# Mutating a minibinder against a MIP18 family-like protein

The target was a MIP18 family-like domain-containing protein from Gammaproteobacteria.

Target sequence: MQLPDDASDAAVEQLVWQQLRACFDPEIPFNIVDLGLVYEAMLGHRDDGQRTVQVKMTLTAPGCGMGGILVDDVRSKLELIPTVVEANVELVFDPPWGRHMMSESARLETGMF

Starting binder sequence: GEAERYYERMLRFYDRNVVRKSGLSREERREAFARRLEIMYNLYLAFLRYFRRRGEEGALREAVRAFARAWRALVELAREDLRRQ

Backbone model:
Amino acid sequence: MQLPDDASDAAVEQLVWQQLRACFDPEIPFNIVDLGLVYEAMLGHRDDGQRTVQVKMTLTAPGCGMGGILVDDVRSKLELIPTVVEANVELVFDPPWGRHMMSESARLETGMF
Amino acid sequence: GEAERYYERMLRFYDRNVVRKSGLSREERREAFARRLEIMYNLYLAFLRYFRRRGEEGALREAVRAFARAWRALVELAREDLRRQ
């Protein structure tokens, strides 16, 4: 993954969302952005100009034993972004996830209404 | 295992939504195959990374075997898709 040394916050944010779309839910094998699992993704800065990312996300089924794999995958992929030195991924369950949070195309492709 | 269950779900989605679906062009079918391979491979790498970090050698070996089986199943579904056209 390549960025200019002086890449803007906007360019880094686009890469954050690209990386999130490369992460897939273990229960519904579809990307977590279109499933509506990402509640918040915020870019931050350290004093030295290095970037951090804070993610709040959920799971389609609370109590799924595979949540750790998804969290690890999200963190790892975000930390691949040049200038991002730390990604903090928090699982939250309020509000609870529902199928209404999925994009329309995701509902149609998965057969979930 | 668990890896096998998730590959099976992905393969069922592919069968239902591509192989059994009428009206898709050959280009659309090729892109659907590539997309499912990409998803399967990304899940595979995520499983490997997770189990390797935790030192779970048995789960790591099972993930590799499950991927090999899933890969073969995906190829067979793609061949069926071509035969139906």

All structures and effects on binding described here were computed, and none has been tested experimentally.

## Glutamate 2 to aspartate, arginine 36 to glutamate, phenylalanine 51 to methionine

In the binder's first helix, Glu2 rested against target Met66. In its second, Arg36 grazed target Pro29 and Glu109, and Phe51 grazed Ile69.

This candidate was predicted to bind about as well as the starting design, which remained the parent sequence. None of the new residues kept a steady target contact, suggesting that the old contacts contributed little.

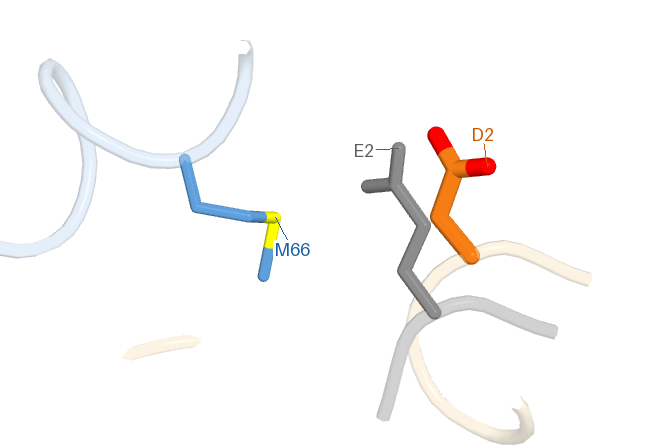
Glutamate 2 to aspartate near target Met66, with the old side chain in gray, the new one in orange and target residues in blue. Here and below, any dashes link polar atoms that lie close in one sampled model; the text goes by what most predictions agree on, which may be fewer bonds.

## Tyrosine 50 to methionine

Binder Tyr50, in the second helix, lay against target Gly68, Ile69 and Asp72.

The predicted effect on complex formation was a loss, and the mutation was dropped. No reliable bound arrangement emerged. Glycine leaves room on a helix surface for a flat ring, which flexible methionine may have filled poorly.

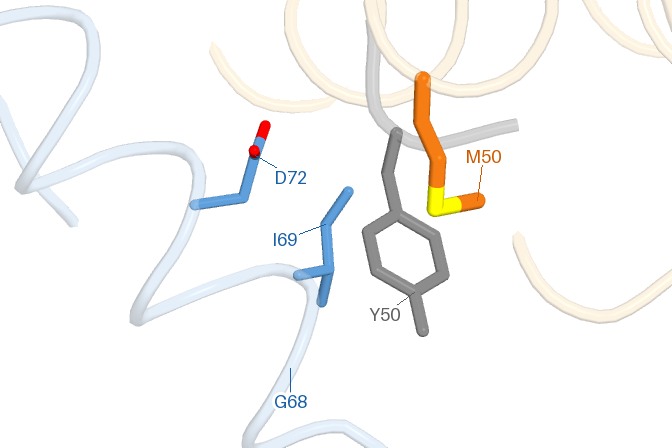
Tyrosine 50 to methionine beside target Gly68, Ile69 and Asp72.

## Glutamate 2 to leucine

This candidate put a hydrophobic side chain where binder Glu2 met target Met66.

Predicted affinity was similar to that of the parent sequence, which stayed in place. Leu2 only brushed target Cys64, Gly65 and Ile69, probably burying too little surface to matter.

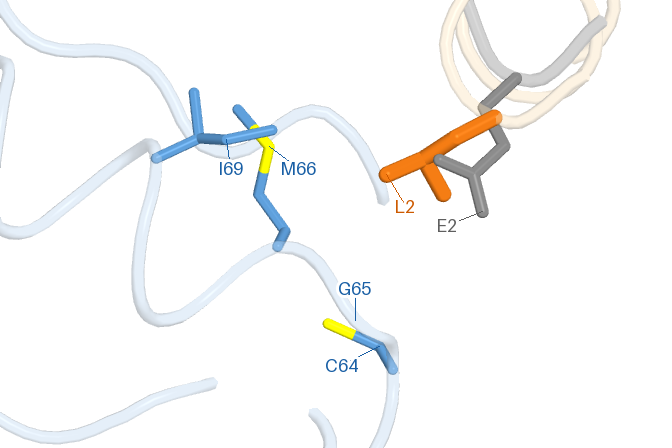
Glutamate 2 to leucine near target Cys64, Gly65, Met66 and Ile69.

## Glutamate 2 to tyrosine

Here an aromatic ring replaced the binder glutamate next to target Met66.

The modeled interface bound much as before, and the mutation was not kept. Tyr2 settled against target Gly65 and Met66, while binder Arg54 gained a salt bridge to target Asp72. Why these additions brought no benefit was unclear.

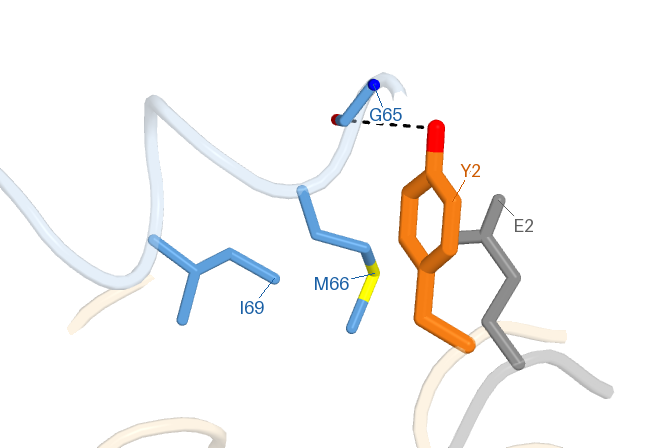
Glutamate 2 to tyrosine near target Gly65, Met66 and Ile69.

## Alanine 46 to histidine

Binder Ala46, in the second helix, sat against target Asp73.

The computed outcome was a large loss of binding, so alanine stayed. The complex could not be modeled with confidence. The two helices probably approached closely enough here to admit a methyl group but not a ring.

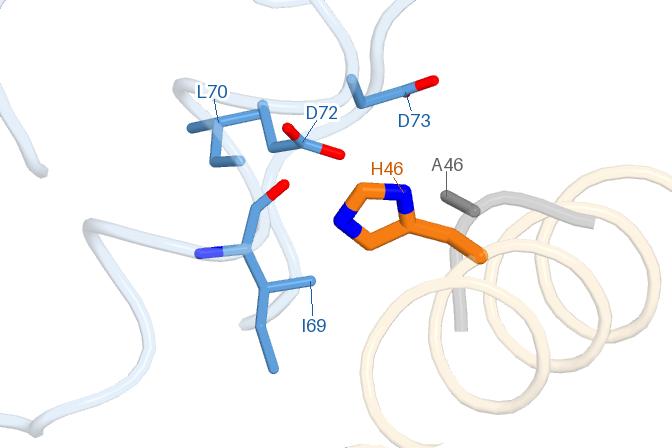
Alanine 46 to histidine facing target Ile69, Leu70, Asp72 and Asp73.

## Arginine 9 to glycine

Binder Arg9, in the first helix, leaned on target Glu27 and formed a salt bridge with it.

Expected affinity was little changed, and the parent sequence was retained. Gly9 made no lasting target contact. The bridge seemed dispensable, as often happens when water competes for both charges.

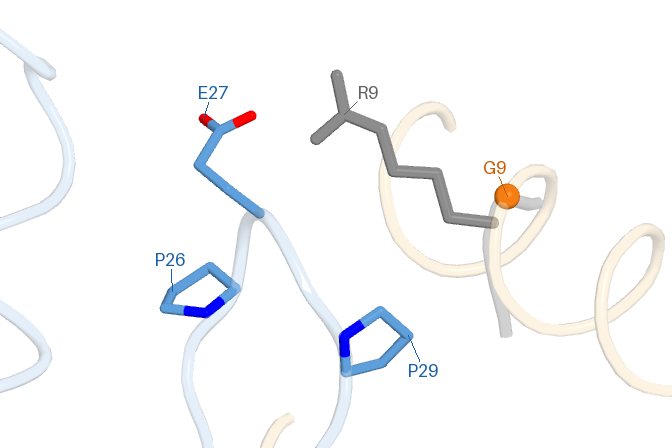
Arginine 9 to glycine near target Pro26, Glu27 and Pro29.

## Arginine 9 to leucine, phenylalanine 47 to leucine, arginine 53 to methionine

Binder Arg9 paired with target Glu27, and Phe47 covered target Met66 and Ile69. Binder Arg53 formed a salt bridge with target Asp72 and a hydrogen bond with Ser76, though it lay near the like-charged Arg75.

This candidate was predicted to bind far worse and was discarded, with no trustworthy model of the complex. Since Arg9 had appeared dispensable, reduced hydrophobic coverage at 47 or lost polar contacts at 53 were likelier causes, but neither was isolated.

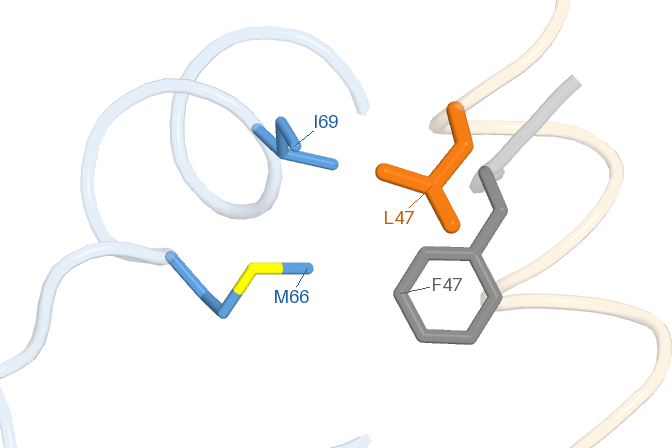
Phenylalanine 47 to leucine beside target Met66 and Ile69.

## Tyrosine 6 to glutamate, phenylalanine 13 to tyrosine, leucine 43 to methionine

Binder Tyr6 touched target Pro26, Glu27 and Met66, and hydrogen-bonded to Glu27. Binder Phe13 rested on target Pro29, and Leu43 on target Phe24.

Predicted complex formation suffered heavily, and the mutations were rejected. The binder found no convincing placement. Swapping a ring for a negative charge near target Asp25 and Glu27 plausibly hurt, although the other mutations may have contributed.

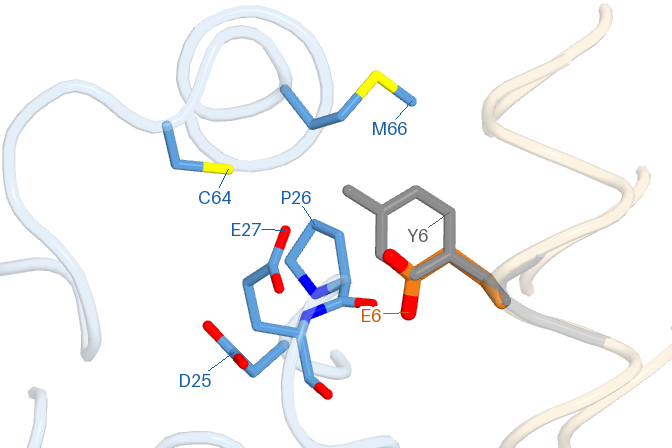
Tyrosine 6 to glutamate, overlaid on the parent sequence's pose, near target Asp25, Pro26, Glu27 and Met66.

## Arginine 36 to tryptophan, leucine 43 to isoleucine

In the binder's second helix, Arg36 only skimmed target Pro29 and Glu109, while Leu43 pressed against target Phe24.

Predicted affinity was higher, and this candidate became the parent sequence. Trp36 now lay against target Pro29, and Ile43 kept the Phe24 contact. Binder Arg9 also gained a hydrogen bond to the backbone of target Pro26, and Phe13 reached target Ile28. Aromatic rings pair well with proline, which could explain the gain, but the mutations were not tried separately.

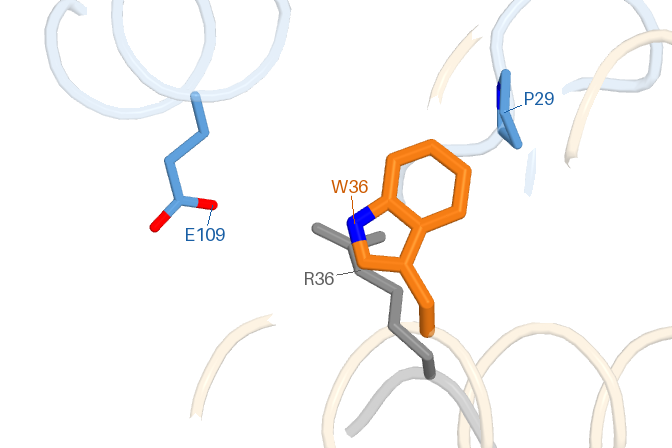
Arginine 36 to tryptophan near target Pro29 and Glu109.

## Phenylalanine 13 to leucine, isoleucine 39 to lysine, isoleucine 43 to arginine

Binder Phe13 covered target Ile28 and Pro29, while Ile39 and Ile43 both met target Phe24.

The variant was expected to bind much more weakly and was set aside. No dependable bound structure was obtained. Two positive charges around Phe24 probably spoiled a hydrophobic patch, and the smaller residue at 13 may have added to the damage.

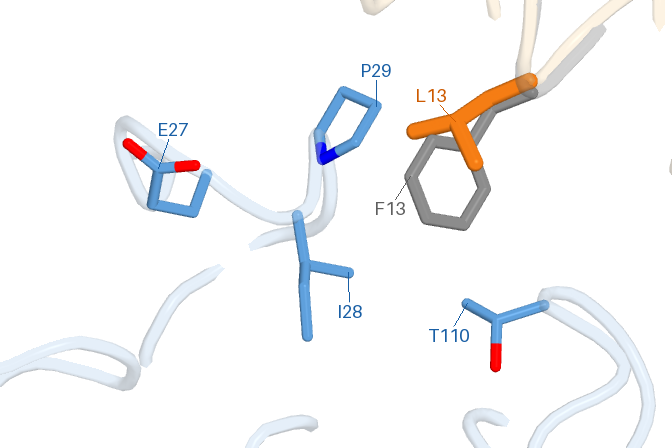
Phenylalanine 13 to leucine, overlaid on the parent sequence's pose, near target Glu27, Ile28, Pro29 and Thr110.

## Tryptophan 71 to leucine

Binder Trp71, in the third helix, had no steady contact with the target.

The mutation made no real difference to predicted binding and was not carried forward. Leu71 also stayed clear of the target, consistent with a position outside the interface.

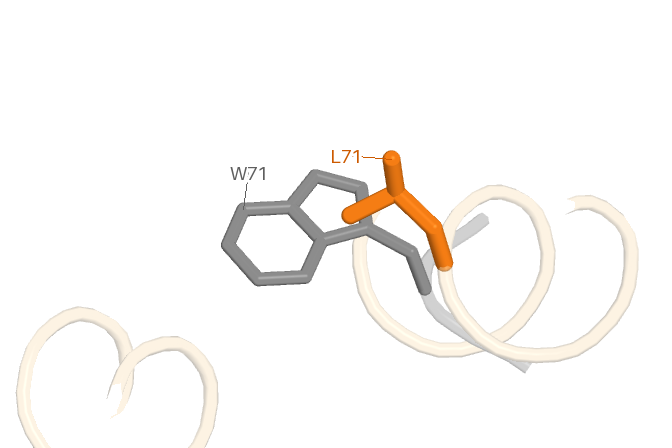
Tryptophan 71 to leucine, with no target residue close enough to show.

## Phenylalanine 13 to tryptophan, asparagine 17 to phenylalanine, arginine 35 to glycine

Binder Phe13 lay on target Ile28 and Pro29. Binder Asn17 touched target Thr110 and hydrogen-bonded to its backbone, and Arg35 formed a salt bridge with target Glu109.

Computed affinity rose, making this the new parent sequence. Trp13 kept the old contacts and added target Thr110 and Met112, while Phe17 met Glu109 and Thr110. Gly35 lost contact with the target. Elsewhere, binder Asn42 picked up a hydrogen bond to target Lys77, and Tyr6 lost one to the backbone of target Asp25. Broader nonpolar coverage may have outweighed the lost polar contacts, though no single mutation could be credited.

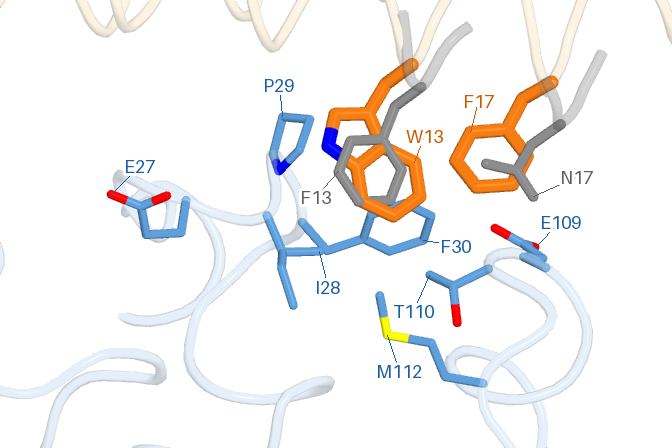
Phenylalanine 13 to tryptophan and asparagine 17 to phenylalanine near target Ile28, Pro29, Glu109, Thr110 and Met112.

## Asparagine 42 to leucine, tyrosine 50 to tryptophan

Binder Asn42 touched target Phe24 and hydrogen-bonded to Lys77. Binder Tyr50 still lay across target Gly68, Ile69 and Asp72.

This candidate was modeled as a far weaker binder, with no reliable placement on the target, and was dropped. Leucine could not supply the hydrogen bond, and tryptophan may have been too bulky. Together with the methionine result, this hinted at a shape requirement at 50, though the mutation at 42 clouded the comparison.

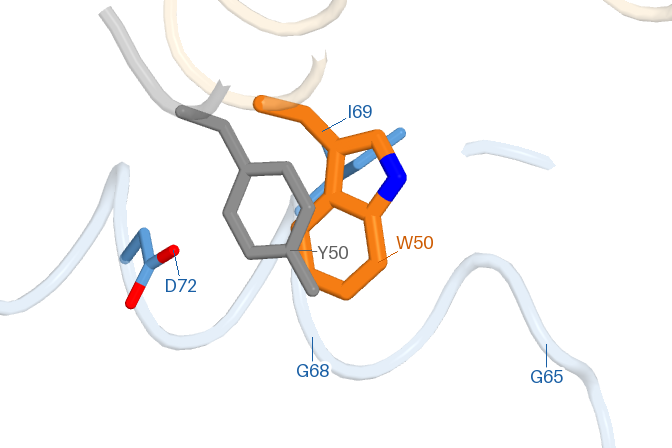
Tyrosine 50 to tryptophan beside target Gly65, Gly68, Ile69 and Asp72.

## Phenylalanine 17 to valine

Binder Phe17, in the first helix, rested against target Glu109 and Thr110.

The predicted effect on complex formation was a large gain, and this candidate became the parent sequence. Val17 touched only Thr110, yet binder Trp36 reached target Phe30 and Tyr6 recovered its hydrogen bond to the backbone of target Asp25. The smaller side chain may have let the surrounding interface settle more snugly.

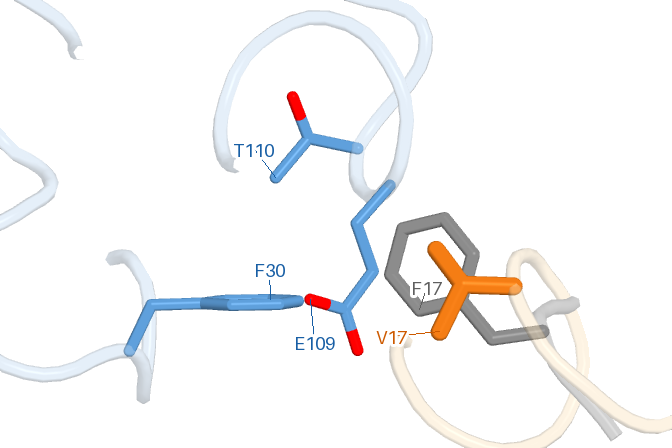
Phenylalanine 17 to valine near target Phe30, Glu109 and Thr110.

## Isoleucine 39 to valine

Binder Ile39, in the second helix, sat against target Phe24.

Predicted affinity was comparable, so the parent sequence stood. Val39 kept the same contact, suggesting that a slightly smaller branched hydrophobe was enough.

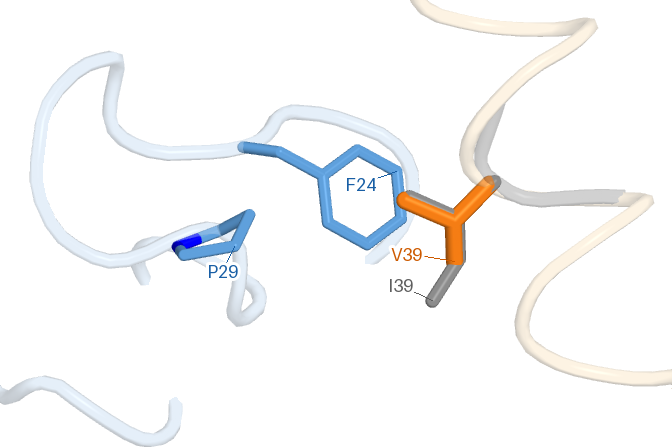
Isoleucine 39 to valine near target Phe24 and Pro29.

## Methionine 10 to leucine, glycine 35 to arginine, arginine 69 to glycine

Binder Met10 touched target Pro29, while binder Gly35 and Arg69 had no steady target contacts.

The variant was expected to bind about equally well and was not adopted. Leu10 preserved the Pro29 contact, Arg35 merely grazed target Glu109, and Gly69 stayed off the target. Binder Tyr6 lost its hydrogen bond to target Asp25, so that bond alone probably did not explain the earlier gain from valine.

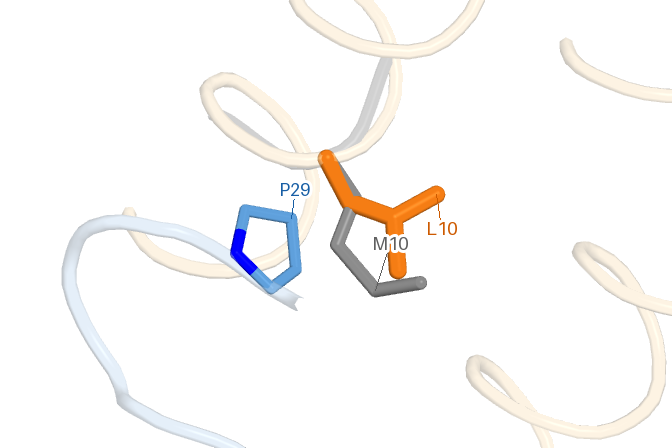
Methionine 10 to leucine beside target Pro29.

## The resulting design

The best design was the phenylalanine 17 to valine candidate, which also carried Trp13, Gly35, Trp36 and Ile43. It was predicted to bind far better than the starting design, with a confidently modeled interface.

Final binder sequence: GEAERYYERMLRWYDRVVVRKSGLSREERREAFAGWLEIMYNIYLAFLRYFRRRGEEGALREAVRAFARAWRALVELAREDLRRQ

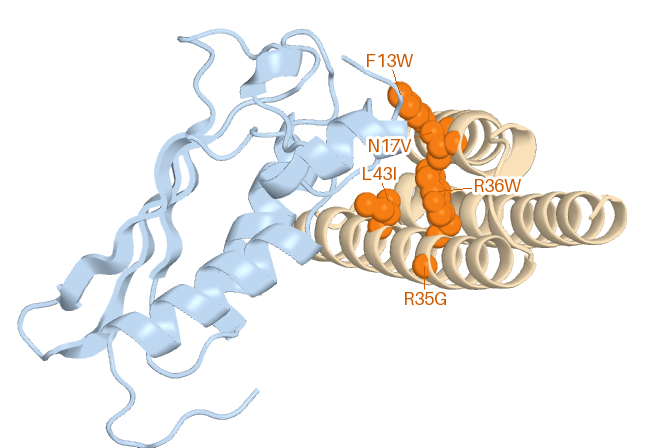
The final complex, with the target in pale blue, the binder in pale orange and side chains that differ from the start as orange spheres.

## What this target wants from a binder

The predictions favored broad aromatic coverage of the target loop around Pro29 and Phe30, supplied by binder Trp13 and Trp36, although each arrived with other mutations. Beside them, compact Val17 suited target Thr110 much better than phenylalanine did. Target Phe24 was well served by branched hydrophobes at binder positions 39 and 43.

Along the target helix from Gly68 to Lys77, the predictions favored a small residue at binder position 46 and tyrosine at 50. Binder Tyr6, Asn42, Phe47 and Arg53 also looked worth keeping, though they were changed only in combinations. Binder positions 2, 9, 35 and 71 tolerated the substitutions seen in otherwise stable complexes.

The models argued against bulk at 17 or 46, and more tentatively against charges around target Phe24 or an acidic residue at binder position 6. Overall, they rewarded well-fitted nonpolar contact more than salt bridges to target Glu27 or Glu109.